# Nanobody mutations at the YjcQ interface

The starting design is a 113-residue nanobody (VHH) that sits against the helices and a strand of the YjcQ protein, mainly through its CDR2 loop. All structures and outcomes described here are a structural model's predictions and have not been measured.

Target sequence: MAKDDYFKIVYVILKELYGCRKANQRIDLEAISPKRFNVEAGYLLSILEELLENGYVKGFIVKYSKTGKYVMNLEEIEITMNGIEYLQENSKMKQIYEMAKEIKDFIPGM

Starting nanobody: DVQLQASGGGSVQAGGSLRLSCVASQNISGFPNLGWYRQVPGSQRERVALIWGGIPIYAGSVEGRFTISRDNAKNSIYLQMNNLKPEDSAVYYCRAYSGDSYWGQGTQVTVSS

This is the structural model for those sequences.
């Protein structure tokens, strides 16, 4: 997968979460699902883990069991102050999103 | 149109175990989201466990006690519930989602202290 896809996904996740925070609403997990981005679920989870590790999001925990990875409280995911700052001050990321938005919006089931 | 049949509920003492089953009327192997929800009268239905594009997701209240799984050959999803607490008493509903939501009829779980 290209690095451009990575940052487009990061931008959309943070933008969706920021919108939810402004509206005082929980995220609809379908809005940031593997199907929304047409990517493998493990890849998306790796992005979420990096966002968590970097302090851009909070509220969930990734765990490992004998049967693989699982996640606790993903519906509680929130953007942090650092995530908002990253989203709003990253000019290269904003530029990537504007190019991707002109191609197509993601809709669940499309 | 998918119909879901939930079963496996019942009464059990605290510390006990139950396994919920949900059988679909047709192939659900391609459904990205399969889950279990529960509802106590007077409260909103809450998500307990979800297979989210193949990744299990759990509410914190059931960590380490509940396990969601699926068997595509049987068109079924399961919820293994261990170390049950009175707070787990509720009607449990299975859900399959692929653009539209399909819900089972619910199965009652009652945990006595």
């Amino acid at each position: 997968m290209a690095k451009d896809d990575y940052f487009k996904i990061v931008y959309v996740i943070l933008k969706e979460l920021y919108g939810c925070r402004k509206a005082n609403q929980r995220i609809d997990l379908e809005a940031i699902s593997p199907k929304r981005f047409n990517v493998e679920a493990g890849y998306l989870l790796s992005i979420l883990e990096e966002l968590l590790e970097n302090g851009y999001v909070k509220g969930f925990i990734v765990k490992y069991s004998k049967t693989g990875k699982y996640v606790m409280n993903l519906e509680e995911i929130e953007i942090t102050m650092n995530g908002i700052e990253y989203l709003q001050e990253n000019s290269k990321m904003k530029q990537i999103y504007e190019m991707a938005k002109e191609i197509k919006d993601f809709i669940p089931g499309m | 149109d998918v119909q879901l049949q939930a079963s496996g509920g019942g009464s059990v003492q605290a510390g006990g175990s139950l396994r919920l089953s949900c059988v679909a009327s047709q192939n659900i192997s391609g459904f990205p989201n399969l889950g279990w929800y529960r509802q106590v009268p007077g409260s909103q239905r809450e998500r307990v466990a979800l297979i989210w594009g193949g990744i299990p997701i759990y509410a914190g209240s059931v960590e380490g006690r509940f396990t969601i799984s699926r068997d595509n050959a049987k068109n079924s999803i399961y919820l293994q519930m261990n170390n049950l607490k009175p707070e787990d008493s509720a009607v449990y509903y299975c859900r399959a989602y692929s653009g539209d939501s399909y819900w089972g009829q619910g199965t009652q779980v009652t945990v006595s202290s």

Numbering is sequential along each chain rather than by an antibody scheme. In CDR2, Trp52 rests among the target's Leu29, Ile32, Ser33, Pro34, Leu44, Leu48 and Leu74, while Ile55 and Ile57 cover neighbouring hydrophobic surface. The nanobody's Pro56 and Tyr58 pair backbone to backbone with target Val71, and Tyr58 also with target Asn73.

From CDR1 and CDR3, Pro32 meets the target's Lys35, and Asn33 and Tyr97 meet its Glu30. Framework residues Arg47 and Glu63 form salt bridges with target Glu75 and Lys63, respectively. Each trial mutates the running best and is compared with it.

## 1. N33Y + I55K

The N33Y + I55K variant ranks far lower than the starting design and has no reliable placement on the target. Originally, Asn33 in CDR1 hydrogen-bonds to target Glu30, and Ile55 in CDR2 lies against target Ala41 and Leu45. A bulky ring may disrupt the first contact, and a charge suits the second poorly, but their effects cannot be separated.

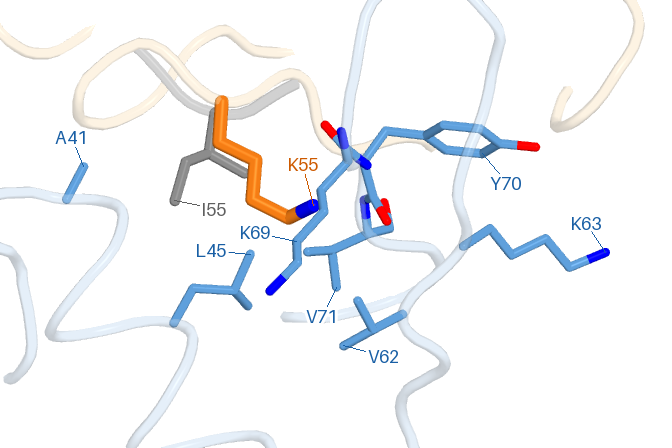
I55K near target Ala41 and Leu45, with the variant overlaid on the earlier pose, the old side chain gray, the new one orange and target residues blue. Only one of the repeated predictions is pictured each time, with dashes for its possible hydrogen bonds; only those that persist from model to model count as bonds in the text.

## 2. P56G + I57M

With P56G + I57M, the nanobody is expected to be a much weaker binder, and its position becomes uncertain. The mutations remove the proline ring that touches target Tyr70 and the branched side chain that touches target Leu74. Both replacements are more flexible, which could loosen this stretch of CDR2. The starting design remains the running best.

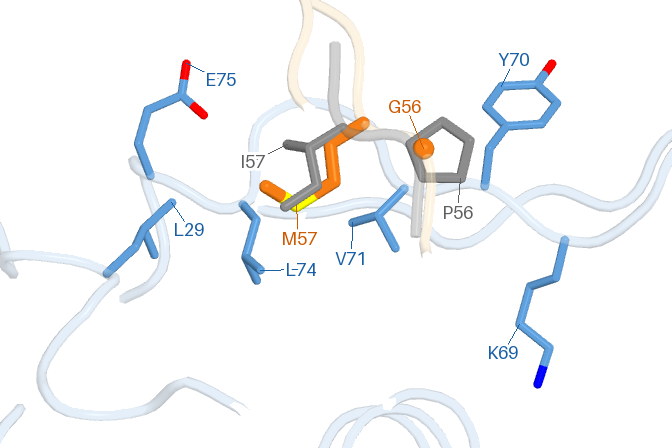
P56G + I57M beside target Tyr70, Val71 and Leu74.

## 3. P56G

P56G alone ranks higher and becomes the running best. Gly56 gives up the contact with target Tyr70 but keeps the backbone bond to Val71. The nanobody's Ile57, Arg47 and Arg95 gain contacts with target Val71, Leu29 and Glu30, respectively, while Trp52 loses Leu29 and Ile32. Glycine may let the loop settle differently, and its benefit points to I57M as the liability in trial 2.

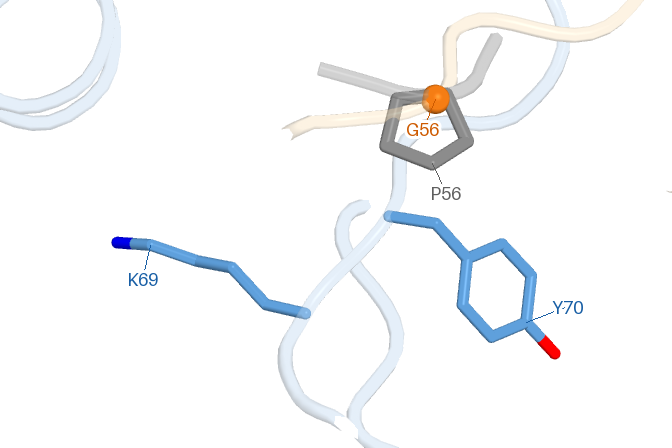
P56G next to target Lys69 and Tyr70.

## 4. Y97L

Y97L drops the design far below the running best. Tyr97 in CDR3 lies against target Glu30 and Lys35, whereas the leucine variant finds no dependable pose. A purely hydrophobic side chain may be a poor neighbour for these charged residues.

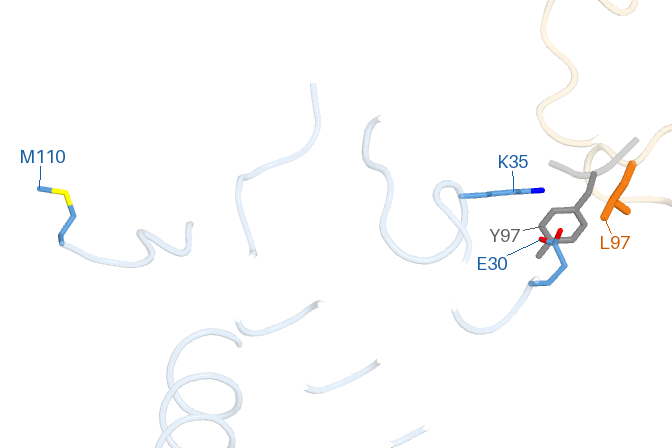
Y97L with target Glu30, Lys35 and Met110.

## 5. G56W + R95H

G56W + R95H ranks about level with the running best and is not carried forward. Trp56 preserves the backbone bond to target Val71, suggesting that this position has room for a large side chain. His95 in CDR3 loses arginine's salt bridge to target Glu30. Trp52 regains target Leu29 and Ile32 while other packing recedes, so gains and losses may cancel.

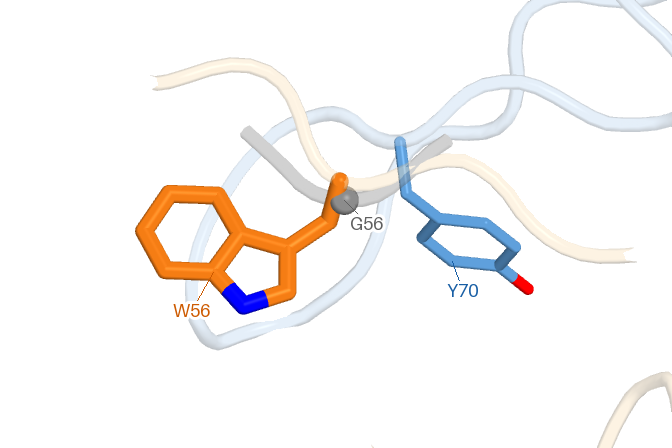
G56W beside target Tyr70.

## 6. W52Y + S98F

A much weaker binder is expected from W52Y + S98F, which yields no trustworthy pose. In the running best, Trp52 fits against target Ser33, Pro34, Leu44 and Leu74, and Ser98 in CDR3 only grazes target Lys35. Tyrosine may underfill the tryptophan's site, or phenylalanine may crowd the edge of the interface.

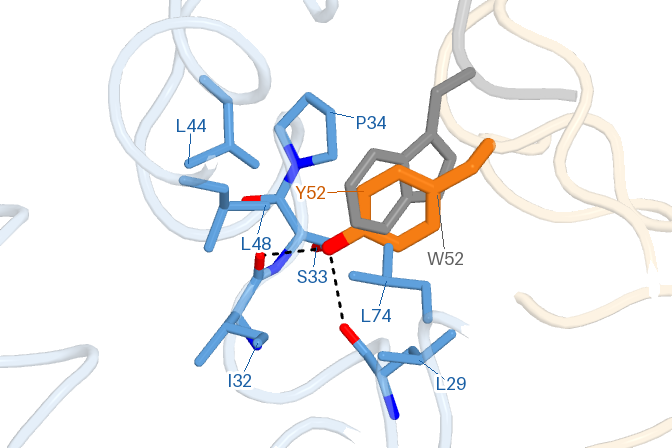
W52Y among target Ser33, Pro34, Leu44 and Leu74.

## 7. G53S

G53S ranks far lower, leaving the nanobody's placement unresolved. Gly53 in CDR2 just brushes target Ala41, too slight a contact to explain the result. There may be no room for a side chain, or the loop may need a backbone shape that glycine adopts most easily.

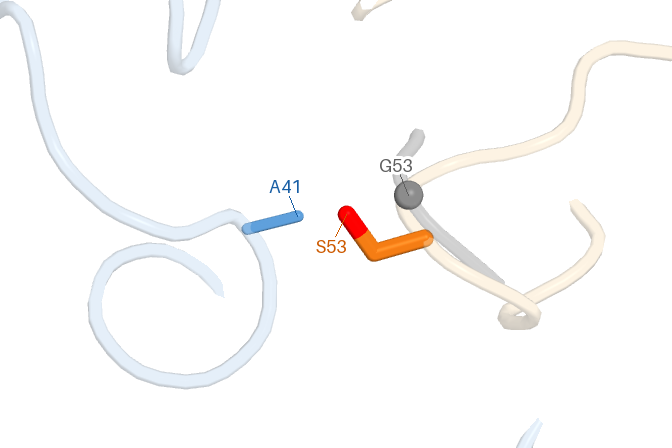
G53S next to target Ala41.

## 8. P32W + I57W

The P32W + I57W variant is expected to bind far more weakly and does not dock convincingly. Beforehand, the nanobody's Pro32 touches target Lys35, and Ile57 fits against target Val71 and Leu74. Given the apparent cost of methionine at 57, an oversized tryptophan there is a plausible cause, although P32W may contribute.

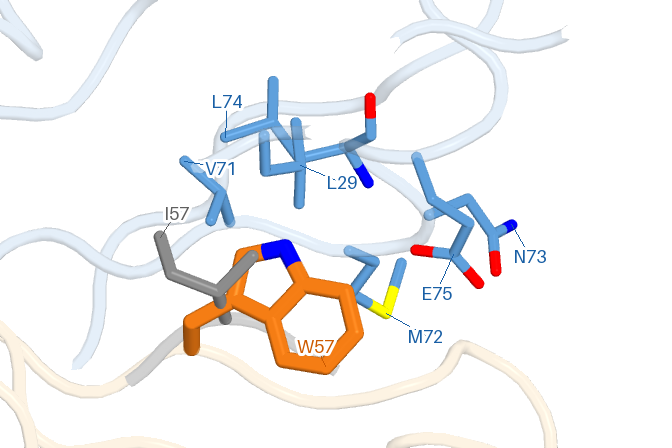
I57W near target Val71 and Leu74.

## 9. Y58I

Y58I falls far below the running best, with no well-defined complex. Tyr58 in CDR2 lies on target Tyr70 and Met72 while its backbone bonds to Val71 and Asn73. Isoleucine could in principle keep those bonds, so the loss suggests that the broad aromatic ring helps hold this segment against the strand.

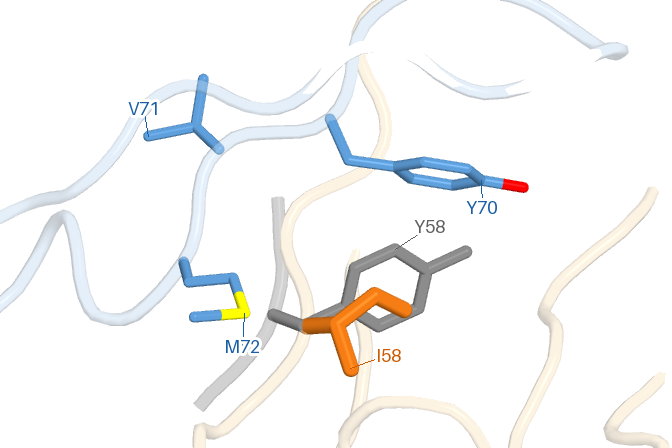
Y58I along target Tyr70, Val71 and Met72.

## 10. G56E + Y97K

Combining G56E + Y97K gives a design that ranks far lower and lacks a dependable pose. The nanobody's Gly56 had bonded to the backbone of target Val71, and Tyr97 had touched target Glu30 and Lys35. Lys97 could attract Glu30 but repel Lys35, while Glu56 puts a charge beside the paired backbones. Either mutation could be responsible.

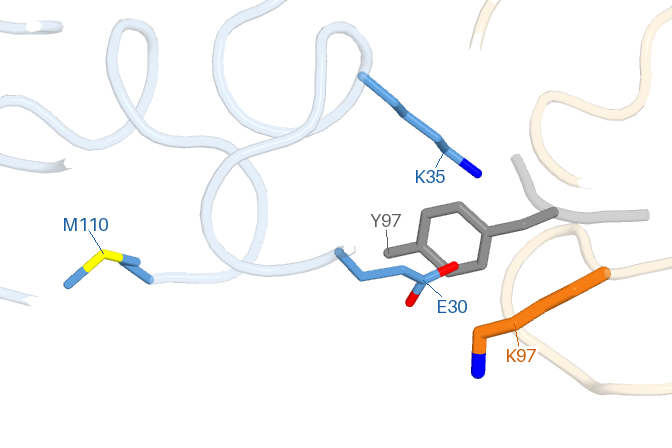
Y97K near target Glu30 and Lys35.

## 11. P32Y + A59R

P32Y + A59R is expected to be a stronger binder, and both mutations enter the running best. Ala59 in CDR2 only skims the target, whereas Arg59 reaches its Glu75 to form a salt bridge. Tyr32 makes no lasting contact where proline touched target Lys35. Elsewhere, Trp52 gains target Leu45 and Arg95 loses its bridge to target Glu30. The new charge pair is a plausible source of the gain, but neither mutation is tested alone.

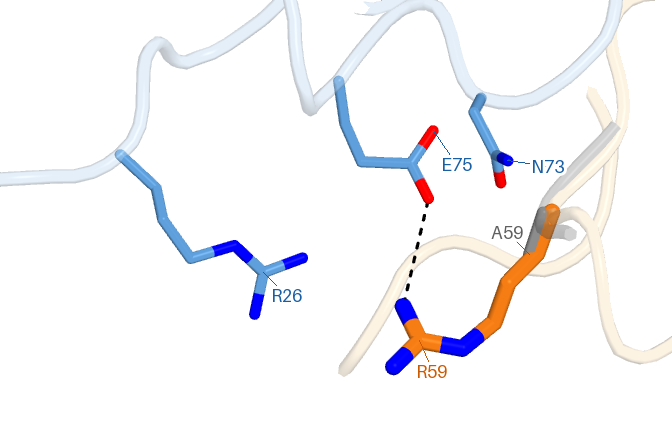
A59R with target Arg26, Asn73 and Glu75.

## 12. I57L

I57L ranks lower, although leucine touches target Val71 and Leu74 just as isoleucine does. Farther away, the nanobody's Asn33 loses a hydrogen bond to target Ser33, Arg47 and Leu50 lose target Leu29, and Ile55 gains target Ala41. Moving the side-chain branch may shift how the whole loop sits.

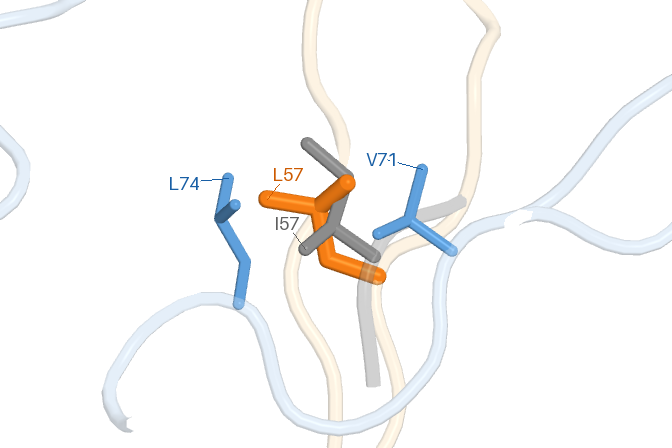
I57L against target Val71 and Leu74.

## 13. G56P + I57V

The expected result of G56P + I57V is a weaker binder. Restored Pro56 again touches target Tyr70, but the shorter Val57 keeps only Leu74 and loses Val71. The nanobody's Asn33 also loses its bond to target Ser33. Proline already ranks below glycine at 56, so valine's own share is unclear.

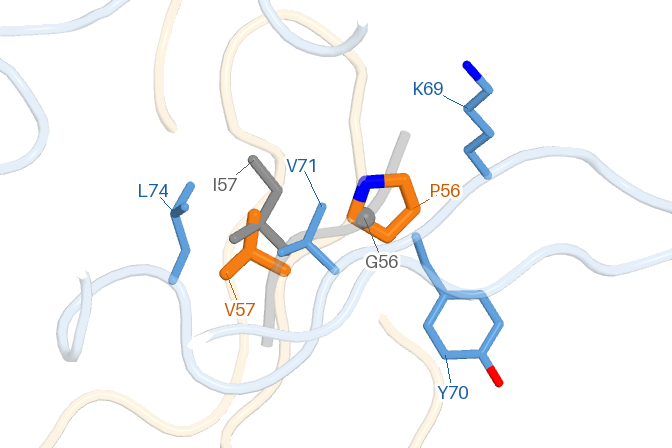
G56P + I57V beside target Tyr70, Val71 and Leu74.

## 14. N33I + S98G

N33I + S98G ranks far lower, and the variant has no clear docking position. In the running best, the nanobody's Asn33 hydrogen-bonds to target Glu30 and Ser33, which an isoleucine side chain cannot do. Ser98 has only a marginal contact with target Lys35, though glycine could also loosen CDR3.

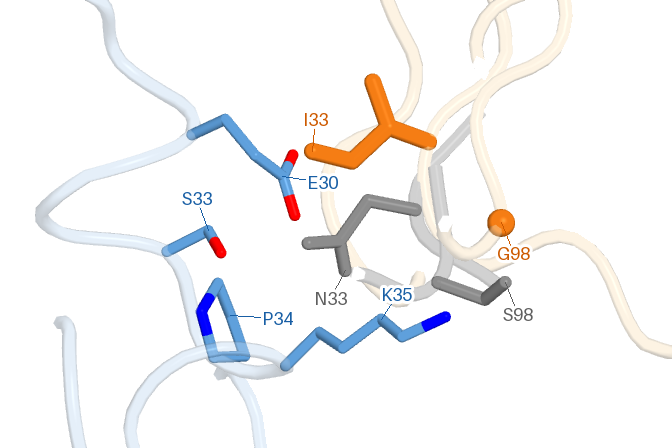
N33I + S98G near target Glu30, Ser33 and Lys35.

## 15. I57V + R59I

With I57V + R59I, the design is expected to be a much weaker binder. Val57 again loses target Val71, and Ile59 trades the salt bridge to target Glu75 for glancing contact with Met72 and Asn73. The drop exceeds that of trial 13, which also carries Val57. This is consistent with a useful Arg59, although the two variants differ at position 56 as well.

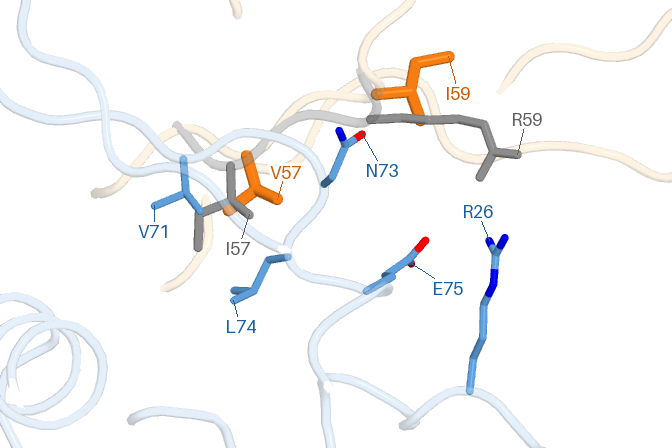
I57V + R59I with target Val71, Asn73, Leu74 and Glu75.

## 16. N33I

On its own, N33I also ranks far lower and leaves the pose undetermined. This mutation is therefore enough to account for trial 14, while the effect of S98G stays unknown. The hydrogen bonds to target Glu30 and Ser33 probably make a small polar residue valuable here.

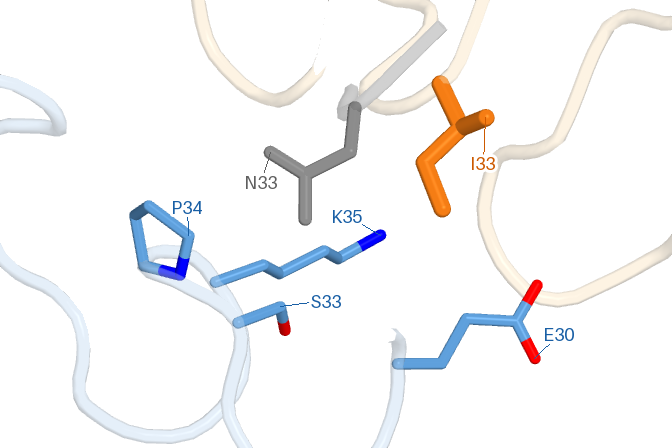
N33I facing target Glu30 and Ser33.

## 17. G54D + Y97D

G54D + Y97D ranks far higher, and the pair joins the running best. Position 54 in CDR2 has no persistent target contact before or after. Asp97 replaces tyrosine's packing on target Glu30 with a nearby like charge, normally unfavorable, so the direct contacts do not explain the gain.

Elsewhere, Arg95 recovers its salt bridge to target Glu30, and Tyr32 and Ile55 gain target Lys35 and Ala41, respectively. Contacts with target Ser33 and Leu29 are lost. The aspartates may reposition the loops, but neither can be credited individually.

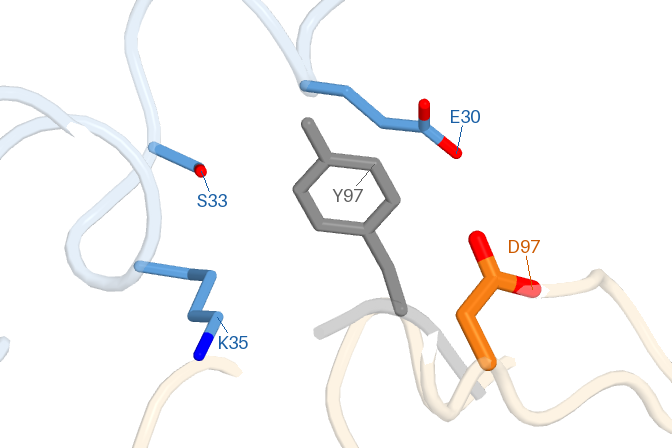
Y97D near target Glu30, Ser33 and Lys35.

## 18. I55F + R95T

The I55F + R95T variant is expected to be a weaker binder. Phe55 keeps target Ala41 and Leu45 and adds Val71, while Thr95 forfeits the salt bridge to target Glu30. That bridge may matter more now that Asp97 is nearby, since its loss in trial 5 accompanied no overall change. The bulkier Phe55 could also be at fault.

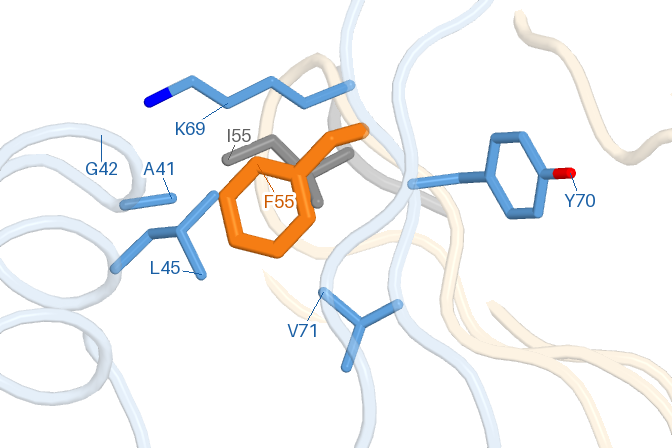
I55F against target Ala41, Leu45 and Val71.

## 19. Y58R

Y58R ranks far lower. Arg58 retains the backbone bonds to target Val71 and Asn73 and still touches Tyr70, but loses Met72. At target Glu30, both the Asn33 packing and the Arg95 salt bridge disappear. As with Y58I, backbone pairing appears insufficient without the aromatic ring.

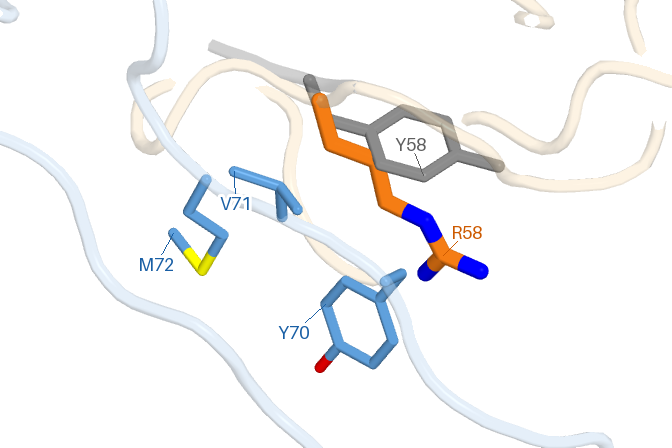
Y58R along target Tyr70, Val71 and Met72.

## What the predictions favor against YjcQ

The best design overall comes from trial 17 and carries P32Y + G54D + P56G + A59R + Y97D. It ranks far higher than the start and has a confidently predicted interface.

Final nanobody: DVQLQASGGGSVQAGGSLRLSCVASQNISGFYNLGWYRQVPGSQRERVALIWGDIGIYRGSVEGRFTISRDNAKNSIYLQMNNLKPEDSAVYYCRADSGDSYWGQGTQVTVSS

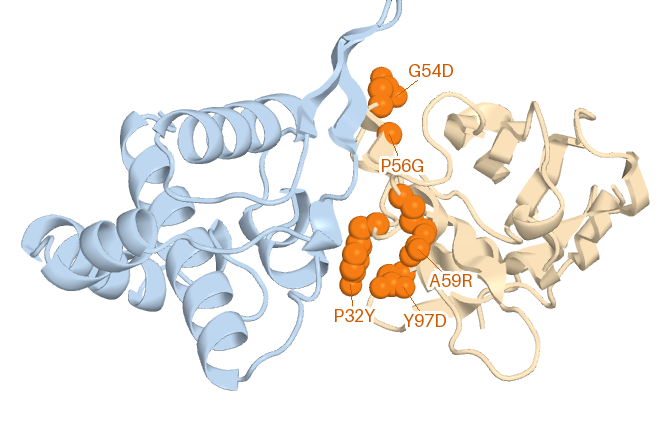
The final complex, with the target pale blue, the nanobody pale orange and side chains that differ from the start as orange spheres.

The predictions favor a closely fitted CDR2. Gly56 and Tyr58 pair with the target's backbone, and the Tyr58 ring covers target Tyr70 and Met72. Isoleucine is preferred at 57, against target Val71 and Leu74, and glycine at 53. Trp52 and Ile55 cover hydrophobic helical surface and appear worth keeping, although they are only ever mutated alongside other positions.

Around this core, the predictions favor polar partners: Asn33 and Arg95 for target Glu30, and framework Glu63 for target Lys63. Tyr32 with Arg59, and Asp54 with Asp97, are supported only as pairs, and the bridge from Arg59 to target Glu75 is not among the final model's contacts.

The clearest things to avoid in the nanobody are a hydrophobic residue in place of Asn33, a side chain at 53, leucine at 97, reshaping Ile57 and removing the aromatic ring at 58.